# Mutational analysis of a minibinder designed against a Streptomyces phosphotransferase

The target is a phosphotransferase from Streptomyces, possibly a single domain of the full protein. Its binding site combines strands, loops and parts of helices, with both nonpolar and charged side chains.

Target sequence: MAGVPGQDLLDAGHAAKVLASCGKLLRRIHDLTPPVPALGVHRADEVFVHGDFGPNNLLLDPDTSEVTAVVDWEFAHFGAPVEDLAWCEWIVRTHHPTHRDALDHFFRSYGNEAPPWPVRQAAMLARCEELRRFCERWEAGGRGAWQWRERAAATAVWQA

The binder has 63 residues and meets the site with four β-strands.

Starting design: MKLINETNVSRYLSEEDGDSLNIKVRMYDDDDTNKIYIKIKIYIINKKGEKKDLGEQLFELKK

In silico complex, binder last:
């Protein structure tokens, strides 16, 4: 697939541009028309969420920072937009902390107003717990489950 | 248009009914338009294995 991983461009000094591209793309994903709610497949206020959204699952044009691929859709489902917004924020805070200030570009390009911090933090914690349970099922008492407990504990004491 | 990636996700709508919601995401490289296309197809499979299409969406990325 063409392009370079978004996390590489982010770390190479293009964080504002990369995160703006992430927000624009996520807006487009969430604006897709869902199936008719009367079929019971989702609530009327749910959108199609990627479920693992972040620069690590995007390929970007190294010259323009435009997204050229979106991968790893294994967690796709209908849910709240904040699930993807908060997880992208979680990825940046956890793995790219020196670029945290660039998250303003991500939220602004998505729709100007980030969900309130308590809502974002709750979504982060819910995802950490989901991943902990996933790792526990794969290997009970293993390093993966332990790591996600620690990540959840760290996330729980973050502030806006 | 060349298929370059595919992911299929399945989850139960109701444990009692056995119906599953299925999401198929395909990515295509199209040299004619110089674009990447993402097609998202959504369908239900019931207990008997019968498939009901709920629709599809297509959006494009710049190559």
């Amino acid at each position: 697939m063409a392009g370079v991983p978004g996390q590489d461009l982010l770390d190479a000094g293009h964080a504002a541009k990369v995160l703006a591209s992430c927000g624009k793309l996520l807006r487009r994903i969430h604006d897709l028309t869902p199936p008719v709610p009367a079929l019971g497949v989702h609530r009327a206020d749910e959108v199609f969420v990627h479920g693992d959204f972040g620069p690590n699952n995007l390929l970007l044009d190294p010259d323009t920072s435009e997204v050229t691929a979106v991968v790893d859709w294994e967690f796709a489902h209908f849910g709240a937009p904040v699930e993807d917004l908060a997880w992208c924020e979680w990825i940046v805070r956890t793995h790219h902390p020196t670029h945290r200030d660039a998250l303003d570009h991500f939220f602004r390009s998505y729709g100007n107003e980030a969900p309130p911090w308590p809502v974002r933090q709750a979504a982060m914690l819910a995802r950490c717990e989901e991943l902990r349970r996933f790792c526990e099922r794969w290997e009970a008492g293993g390093r993966g489950a332990w790591q996600w407990r620690e990540r959840a504990a760290a996330t729980a004491v973050w502030q806006a | 248009m060349k298929l370059i990636n595919e992911t299929n996700v399945s989850r139960y709508l109701s444990e009692e009914d056995g119906d599953s919601l299925n999401i198929k995401v395909r990515m295509y490289d199209d040299d004619d338009t110089n674009k990447i296309y993402i097609k998202i197809k959504i369908y239900i499979i019931n207990k008997k294995g019968e498939k009901k299409d709920l629709g599809e969406q297509l959006f494009e990325l710049k190559k």

All structures and effects described here are computational predictions, and none has been checked by experiment. Each variant is made from, and compared with, the current lead, which is initially the starting design.

## 1. L13A/I42Q

The L13A/I42Q variant's predicted affinity for the target is lower than that of the current lead. In the lead, binder loop residue L13 only grazes target G40 and V41, while I42, on strand 3, rests against target F78. The variant cannot be placed reliably on the target, so its contacts are unknown. A polar amide may be a poor partner for the F78 ring, although L13A could also contribute.

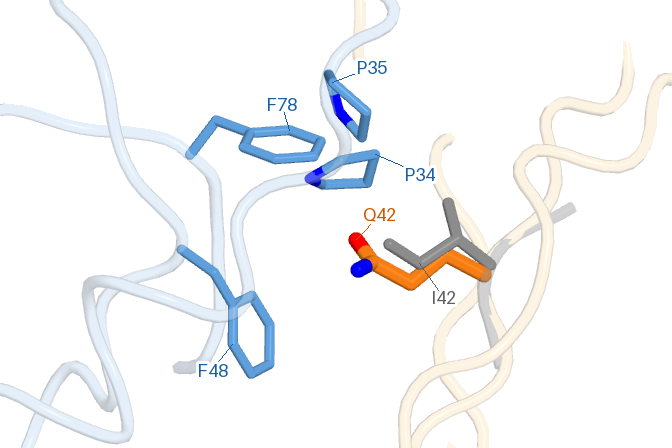
I42Q with target P34, P35, F48 and F78, showing the old side chain in gray, the new one in orange and target residues in blue. The close-ups each come from a single predicted structure, whose polar contacts are dashed; the discussion ignores those that don't recur across predictions.

## 2. Q57R/L61M

The Q57R/L61M change is predicted to hurt binding. Both positions lie on binder strand 4, where Q57 contacts target L32 and L61 lies against target T68 and A69. Again, no dependable binding mode emerges. A charge beside a leucine and a more flexible side chain at position 61 are both possible liabilities. The starting design remains the lead.

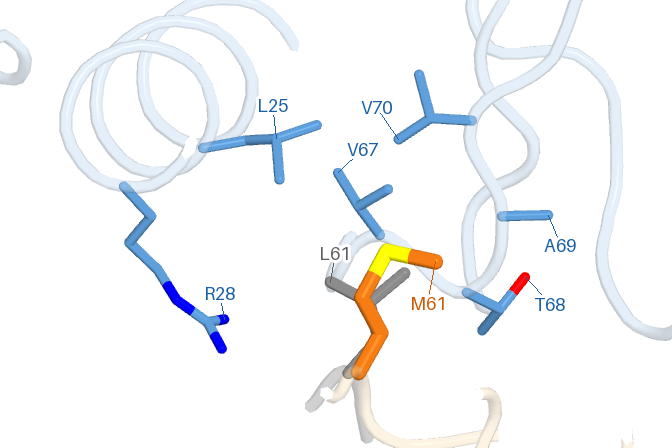
L61M with target L25, R28 and V67 to V70.

## 3. I42F

Relative to the current lead, I42F greatly strengthens the modelled association with the target. Isoleucine at this strand 3 position touches only target F78, whereas phenylalanine also reaches target P35 and F48. The larger ring probably fills the space among these residues, whose proline and aromatic rings are good partners for it. Binder L21 and L54 lose contact with target V41, evidently a tolerable cost. I42F is carried forward.

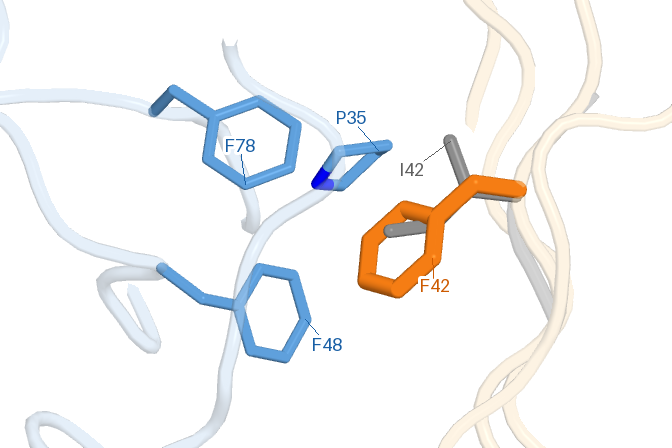
I42F with target P35, F48 and F78.

## 4. V25E/E60Y

With V25E/E60Y, the binder's computed affinity falls sharply. On strand 2, E25 lies against target W73 as valine does, and on strand 4, Y60 preserves the backbone hydrogen bond to target R28. Binder Q57 loses its contact with target T33.

So small a change in contacts does not by itself explain the drop. The likely costs are chemical: a carboxylate now occupies a hydrophobic position, and the negative charge near target R28 is gone. Neither mutation is kept.

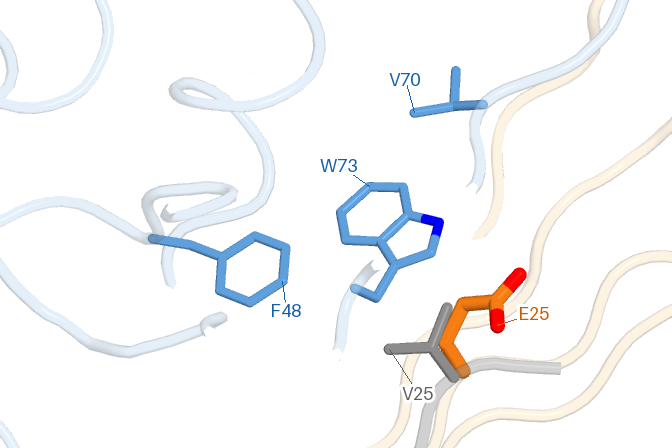
V25E with target F48, V70 and W73.

## 5. V9A/E60D

Carrying V9A/E60D, the binder is expected to bind better than the current lead. On strand 1, A9 retains valine's contact with target E74 and adds target A76, perhaps because a smaller side chain lets the strand settle closer. D60 keeps the backbone hydrogen bond to target R28 and also forms a salt bridge with it, suggesting that the shorter acid positions its charge better. Elsewhere, binder R11 gains a salt bridge to target E130. The mutations' separate contributions are unknown, and both enter the lead.

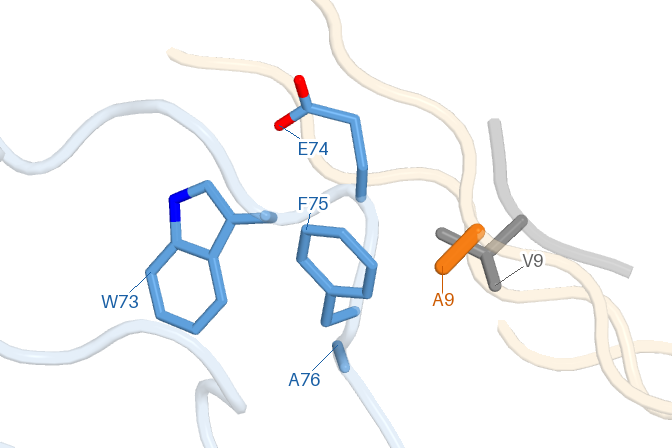
V9A with target W73, E74, F75 and A76.

## 6. I4L

The I4L variant's predicted affinity is about the same as that of the current lead. Although binder I4, on strand 1, touches target M1 in the starting design, it has no persistent target contact in the current lead, and neither does leucine. Binder R11 comes near the similarly charged target R127, with no evident penalty. The lead retains I4.

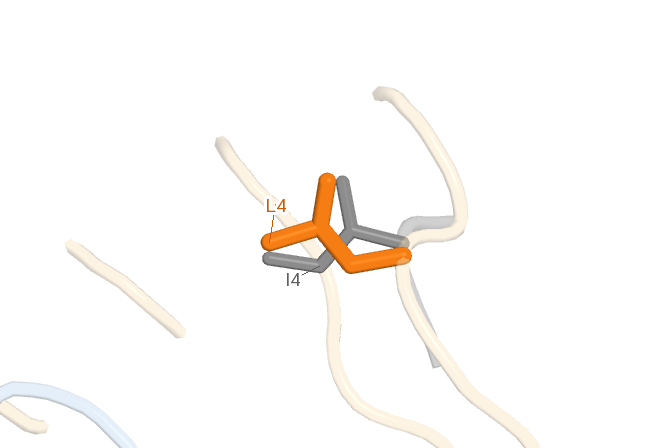
I4L, with no target residue near enough to be drawn.

## 7. R11L/L61I

The R11L/L61I change is predicted to hurt binding severely. On strand 1, L11 still lies against target H77 but cannot reproduce arginine's salt bridge to target E130. I61 keeps leucine's contacts with target T68 and A69 and adds V67, while neighboring binder D60 loses its salt bridge to target R28. The lost ion pairs plausibly outweigh the added packing, though the β-branched shape of isoleucine may also fit less well. The lead is unchanged.

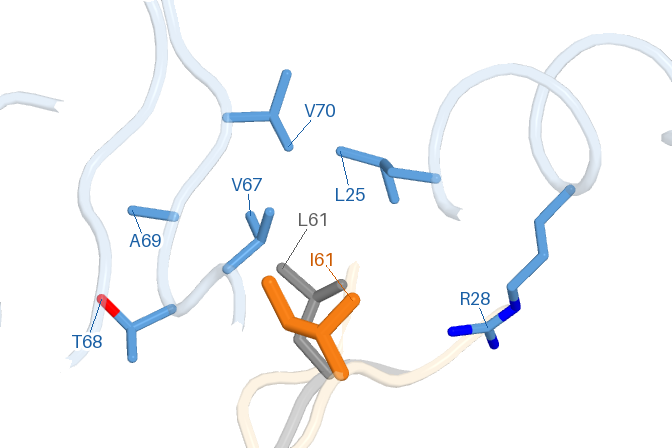
L61I with target L25, R28 and V67 to V70.

## 8. A9G/L21V

Relative to the current lead, A9G/L21V greatly weakens the modelled association. Binder A9 contacts target E74 and A76, but glycine scarcely reaches E74 and leaves A76. On strand 2, V21 maintains leucine's contact with target F78 and adds target V41. Glycine is the more obvious suspect, since it removes the packing methyl group and tends to destabilize β-strands, but an effect of shortening L21 cannot be excluded. Both mutations are discarded.

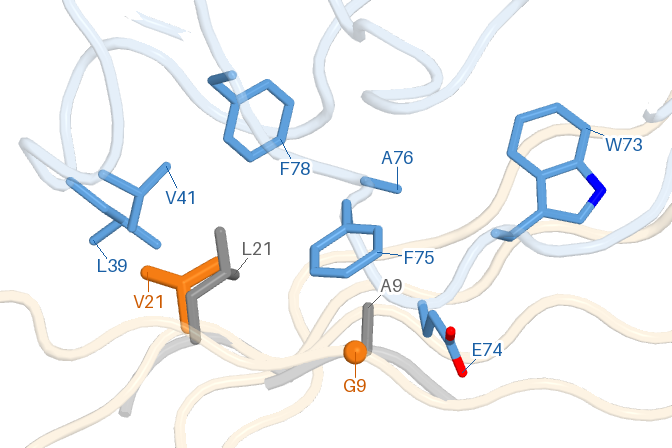
A9G and L21V with target L39, V41, W73 to A76 and F78.

## 9. L61N/K63S

With L61N/K63S, the computed affinity drops steeply. In the lead, binder L61 sits against target T68 and A69, and the terminal K63 only brushes T68. The variant has no reliably predicted placement. Because K63 makes so little contact, replacing the hydrophobic leucine with a short polar amide is the likelier cause. The lead stands.

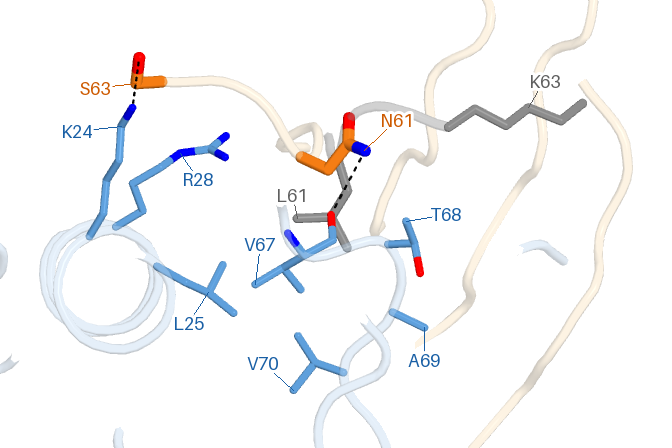
L61N and K63S with target K24, L25, R28 and V67 to V70.

## 10. A9T/F59L

Carrying A9T/F59L, the binder is expected to bind much like the current lead. T9 keeps the contact with target E74 but loses A76. On strand 4, F59 lies against target L32, whereas L59 lies against target R28, whose long side chain offers some nonpolar surface. Binder Q57 picks up target L32, and binder I38 gains target W73. The mutations may offset each other, or each may matter little. Neither is adopted here.

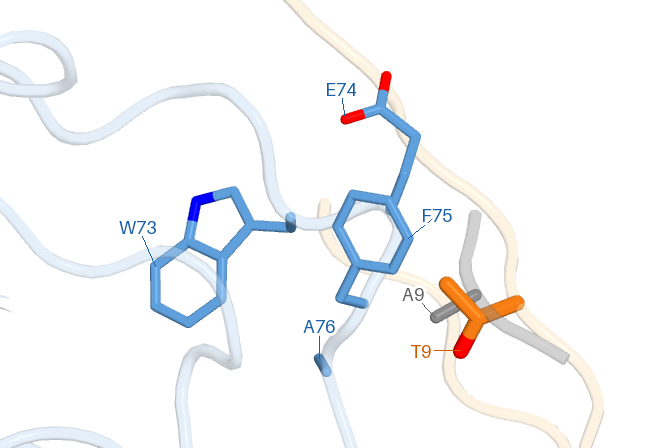
A9T with target W73, E74, F75 and A76.

## 11. I23N

The I23N variant's predicted affinity is far lower than that of the current lead. Binder I23, on strand 2, packs against target F48 and A76. Asparagine still touches F48 but exchanges the A76 packing for a hydrogen bond to that residue's backbone. Binder A9 also loses target A76, while binder L21 regains target V41. The new hydrogen bond apparently cannot repay the loss of nonpolar packing and the cost of removing an amide from water. I23 is retained.

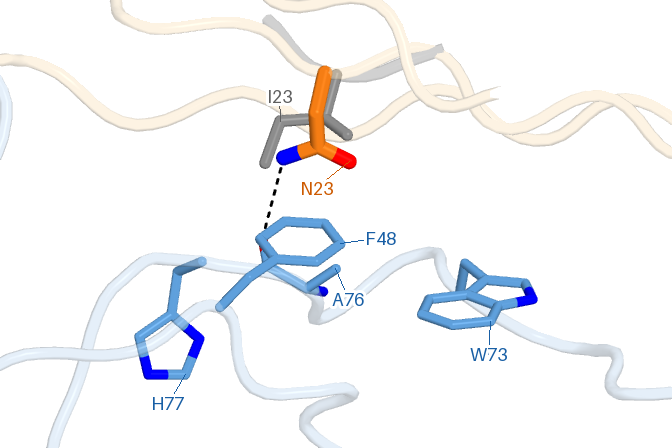
I23N with target F48, W73, A76 and H77.

## 12. R11F/L61Q

The R11F/L61Q change is predicted to be very damaging to binding. In the lead, binder R11 contacts target H77 and pairs with target E130, and binder L61 covers target T68 and A69. The variant's position on the target is too uncertain to assign contacts. Phenylalanine cannot form the salt bridge, and glutamine puts a polar group at a packing position, so either could be responsible. The variant is set aside.

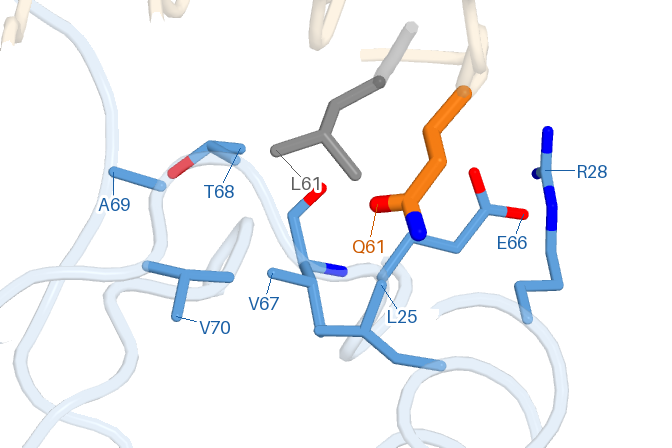
L61Q with target L25, R28 and E66 to V70.

## 13. T7S/F59L

Relative to the current lead, T7S/F59L strengthens the modelled association. On strand 1, T7 packs against target W73 and E74. Serine gives up E74 but stays against W73 and forms a hydrogen bond to its backbone, and binder R11 gains a hydrogen bond to target H77. As in variant 10, L59 moves from target L32 to R28, binder Q57 reaches target L32, and binder I38 reaches target W73.

Losing threonine's methyl group may free the hydroxyl to find its partner. However, variant 10 also alters position 9, so the comparison isolates neither T7S nor F59L. Both are carried forward.

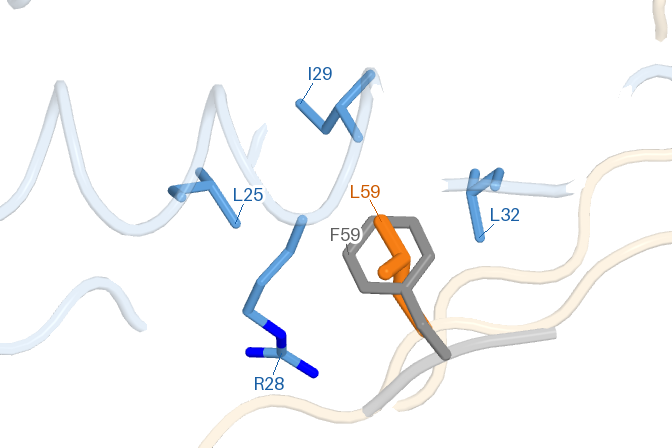
F59L with target L25, R28, I29 and L32.

## 14. I4L

With I4L, now made in the updated lead, the computed affinity holds roughly steady. Neither isoleucine nor leucine at binder position 4 keeps a stable contact with the target. As in variant 6, exchanging similar side chains outside the interface appears to matter little, and I4 stays.

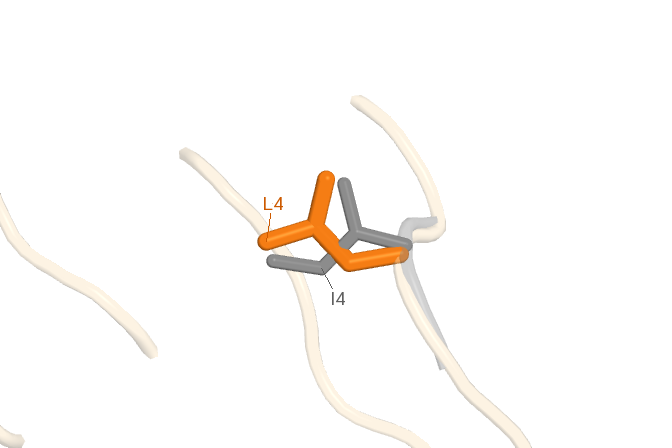
I4L, shown without target residues because none lies close enough.

## 15. I23H/K62N

Carrying I23H/K62N, the binder is expected to bind far worse than the current lead. H23 retains isoleucine's contacts with target F48 and A76 and adds a hydrogen bond to the A76 backbone. In the binder's C-terminal loop, N62 loses lysine's contact with target E66.

The binder also shifts on the target. Its R11 forms a salt bridge with target E46, its M27 reaches target W73, and its I36 reaches target M1. Meanwhile, binder S7 no longer packs against target W73, and binder A9 loses target E74 and A76. Together with I23N, this suggests that polar groups fit poorly at position 23, although K62N may share the blame. The lead is unchanged.

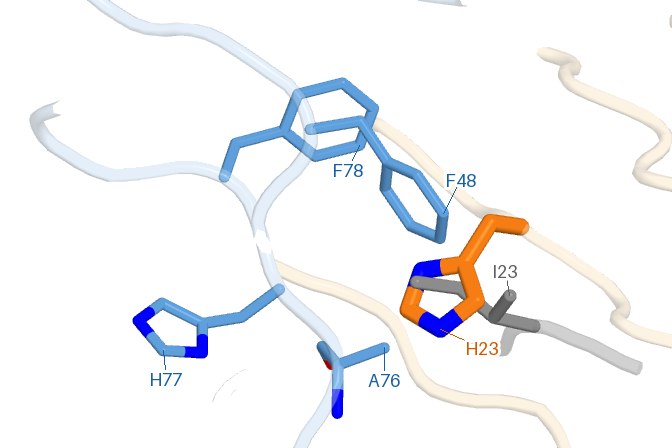
I23H with target F48, A76, H77 and F78.

## 16. N5L/A9K

The N5L/A9K variant's predicted affinity is much lower than that of the current lead. On strand 1, L5 packs against target V71, which asparagine only skims, and elsewhere binder F42 gains target P34. K9, however, makes only marginal contact with target E74 and A76 and forms no salt bridge. Binder S7 stops packing against target W73, and binder R11 loses both its hydrogen bond to target H77 and its salt bridge to target E130. The long lysine may pry strand 1 away, although its effect is not separated from that of N5L. Neither mutation is kept.

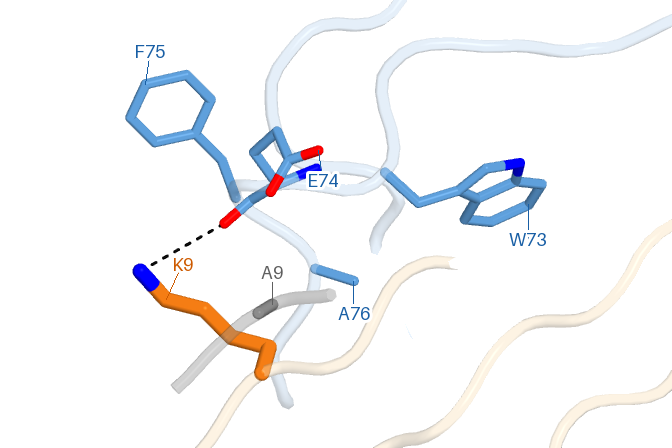
A9K with target W73, E74, F75 and A76.

## Final design and preferences of the site

The best design overall is variant 13, which carries T7S/V9A/I42F/F59L/E60D relative to the start. Its interface is modelled with confidence, and it is predicted to bind far better than the starting design.

Final sequence: MKLINESNASRYLSEEDGDSLNIKVRMYDDDDTNKIYIKIKFYIINKKGEKKDLGEQLLDLKK

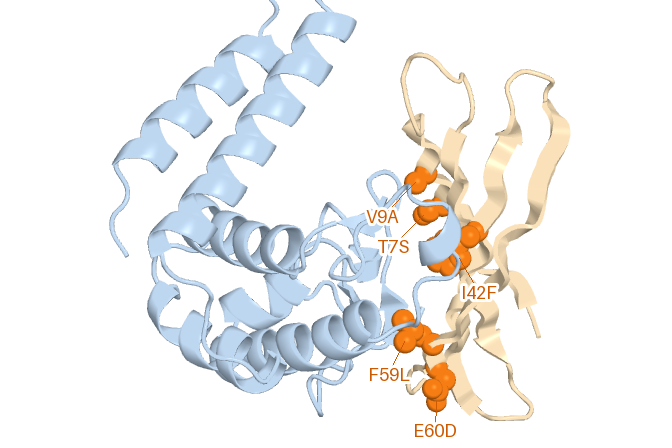
The whole final complex, with the target in pale blue, the binder in pale orange and the side chains that differ from the start as orange spheres.

The predictions favor a hydrophobic center on binder strands 2 and 3. The clearest evidence comes from single mutations: aromatic F42 against target F48 and F78, and nonpolar I23 against target F48 and A76. Binder L21, V25, M27, I38 and I40 extend this surface over target F78, W73, A69, V70 and F48.

Preferences on the flanking strands are less certain because they rest on paired mutations. Strand 1 appears to suit small side chains, with S7 hydrogen bonding to the target W73 backbone and A9 against target E74 and A76, followed by a basic R11 that reaches target H77 and E130. On strand 4, the favored arrangement has L59 and a short acid, D60, at target R28, with L61 against target T68 and A69. Every variant that replaces L61 is predicted to bind worse.

The models argue against polar or charged groups at binder positions 23, 25, 42 and 61, glycine or lysine at position 9, and loss of the charges at positions 11 and 60. At this site, they favor well-fitted nonpolar packing bordered by complementary charges, and they do not reward a hydrogen bond gained at the expense of that central packing.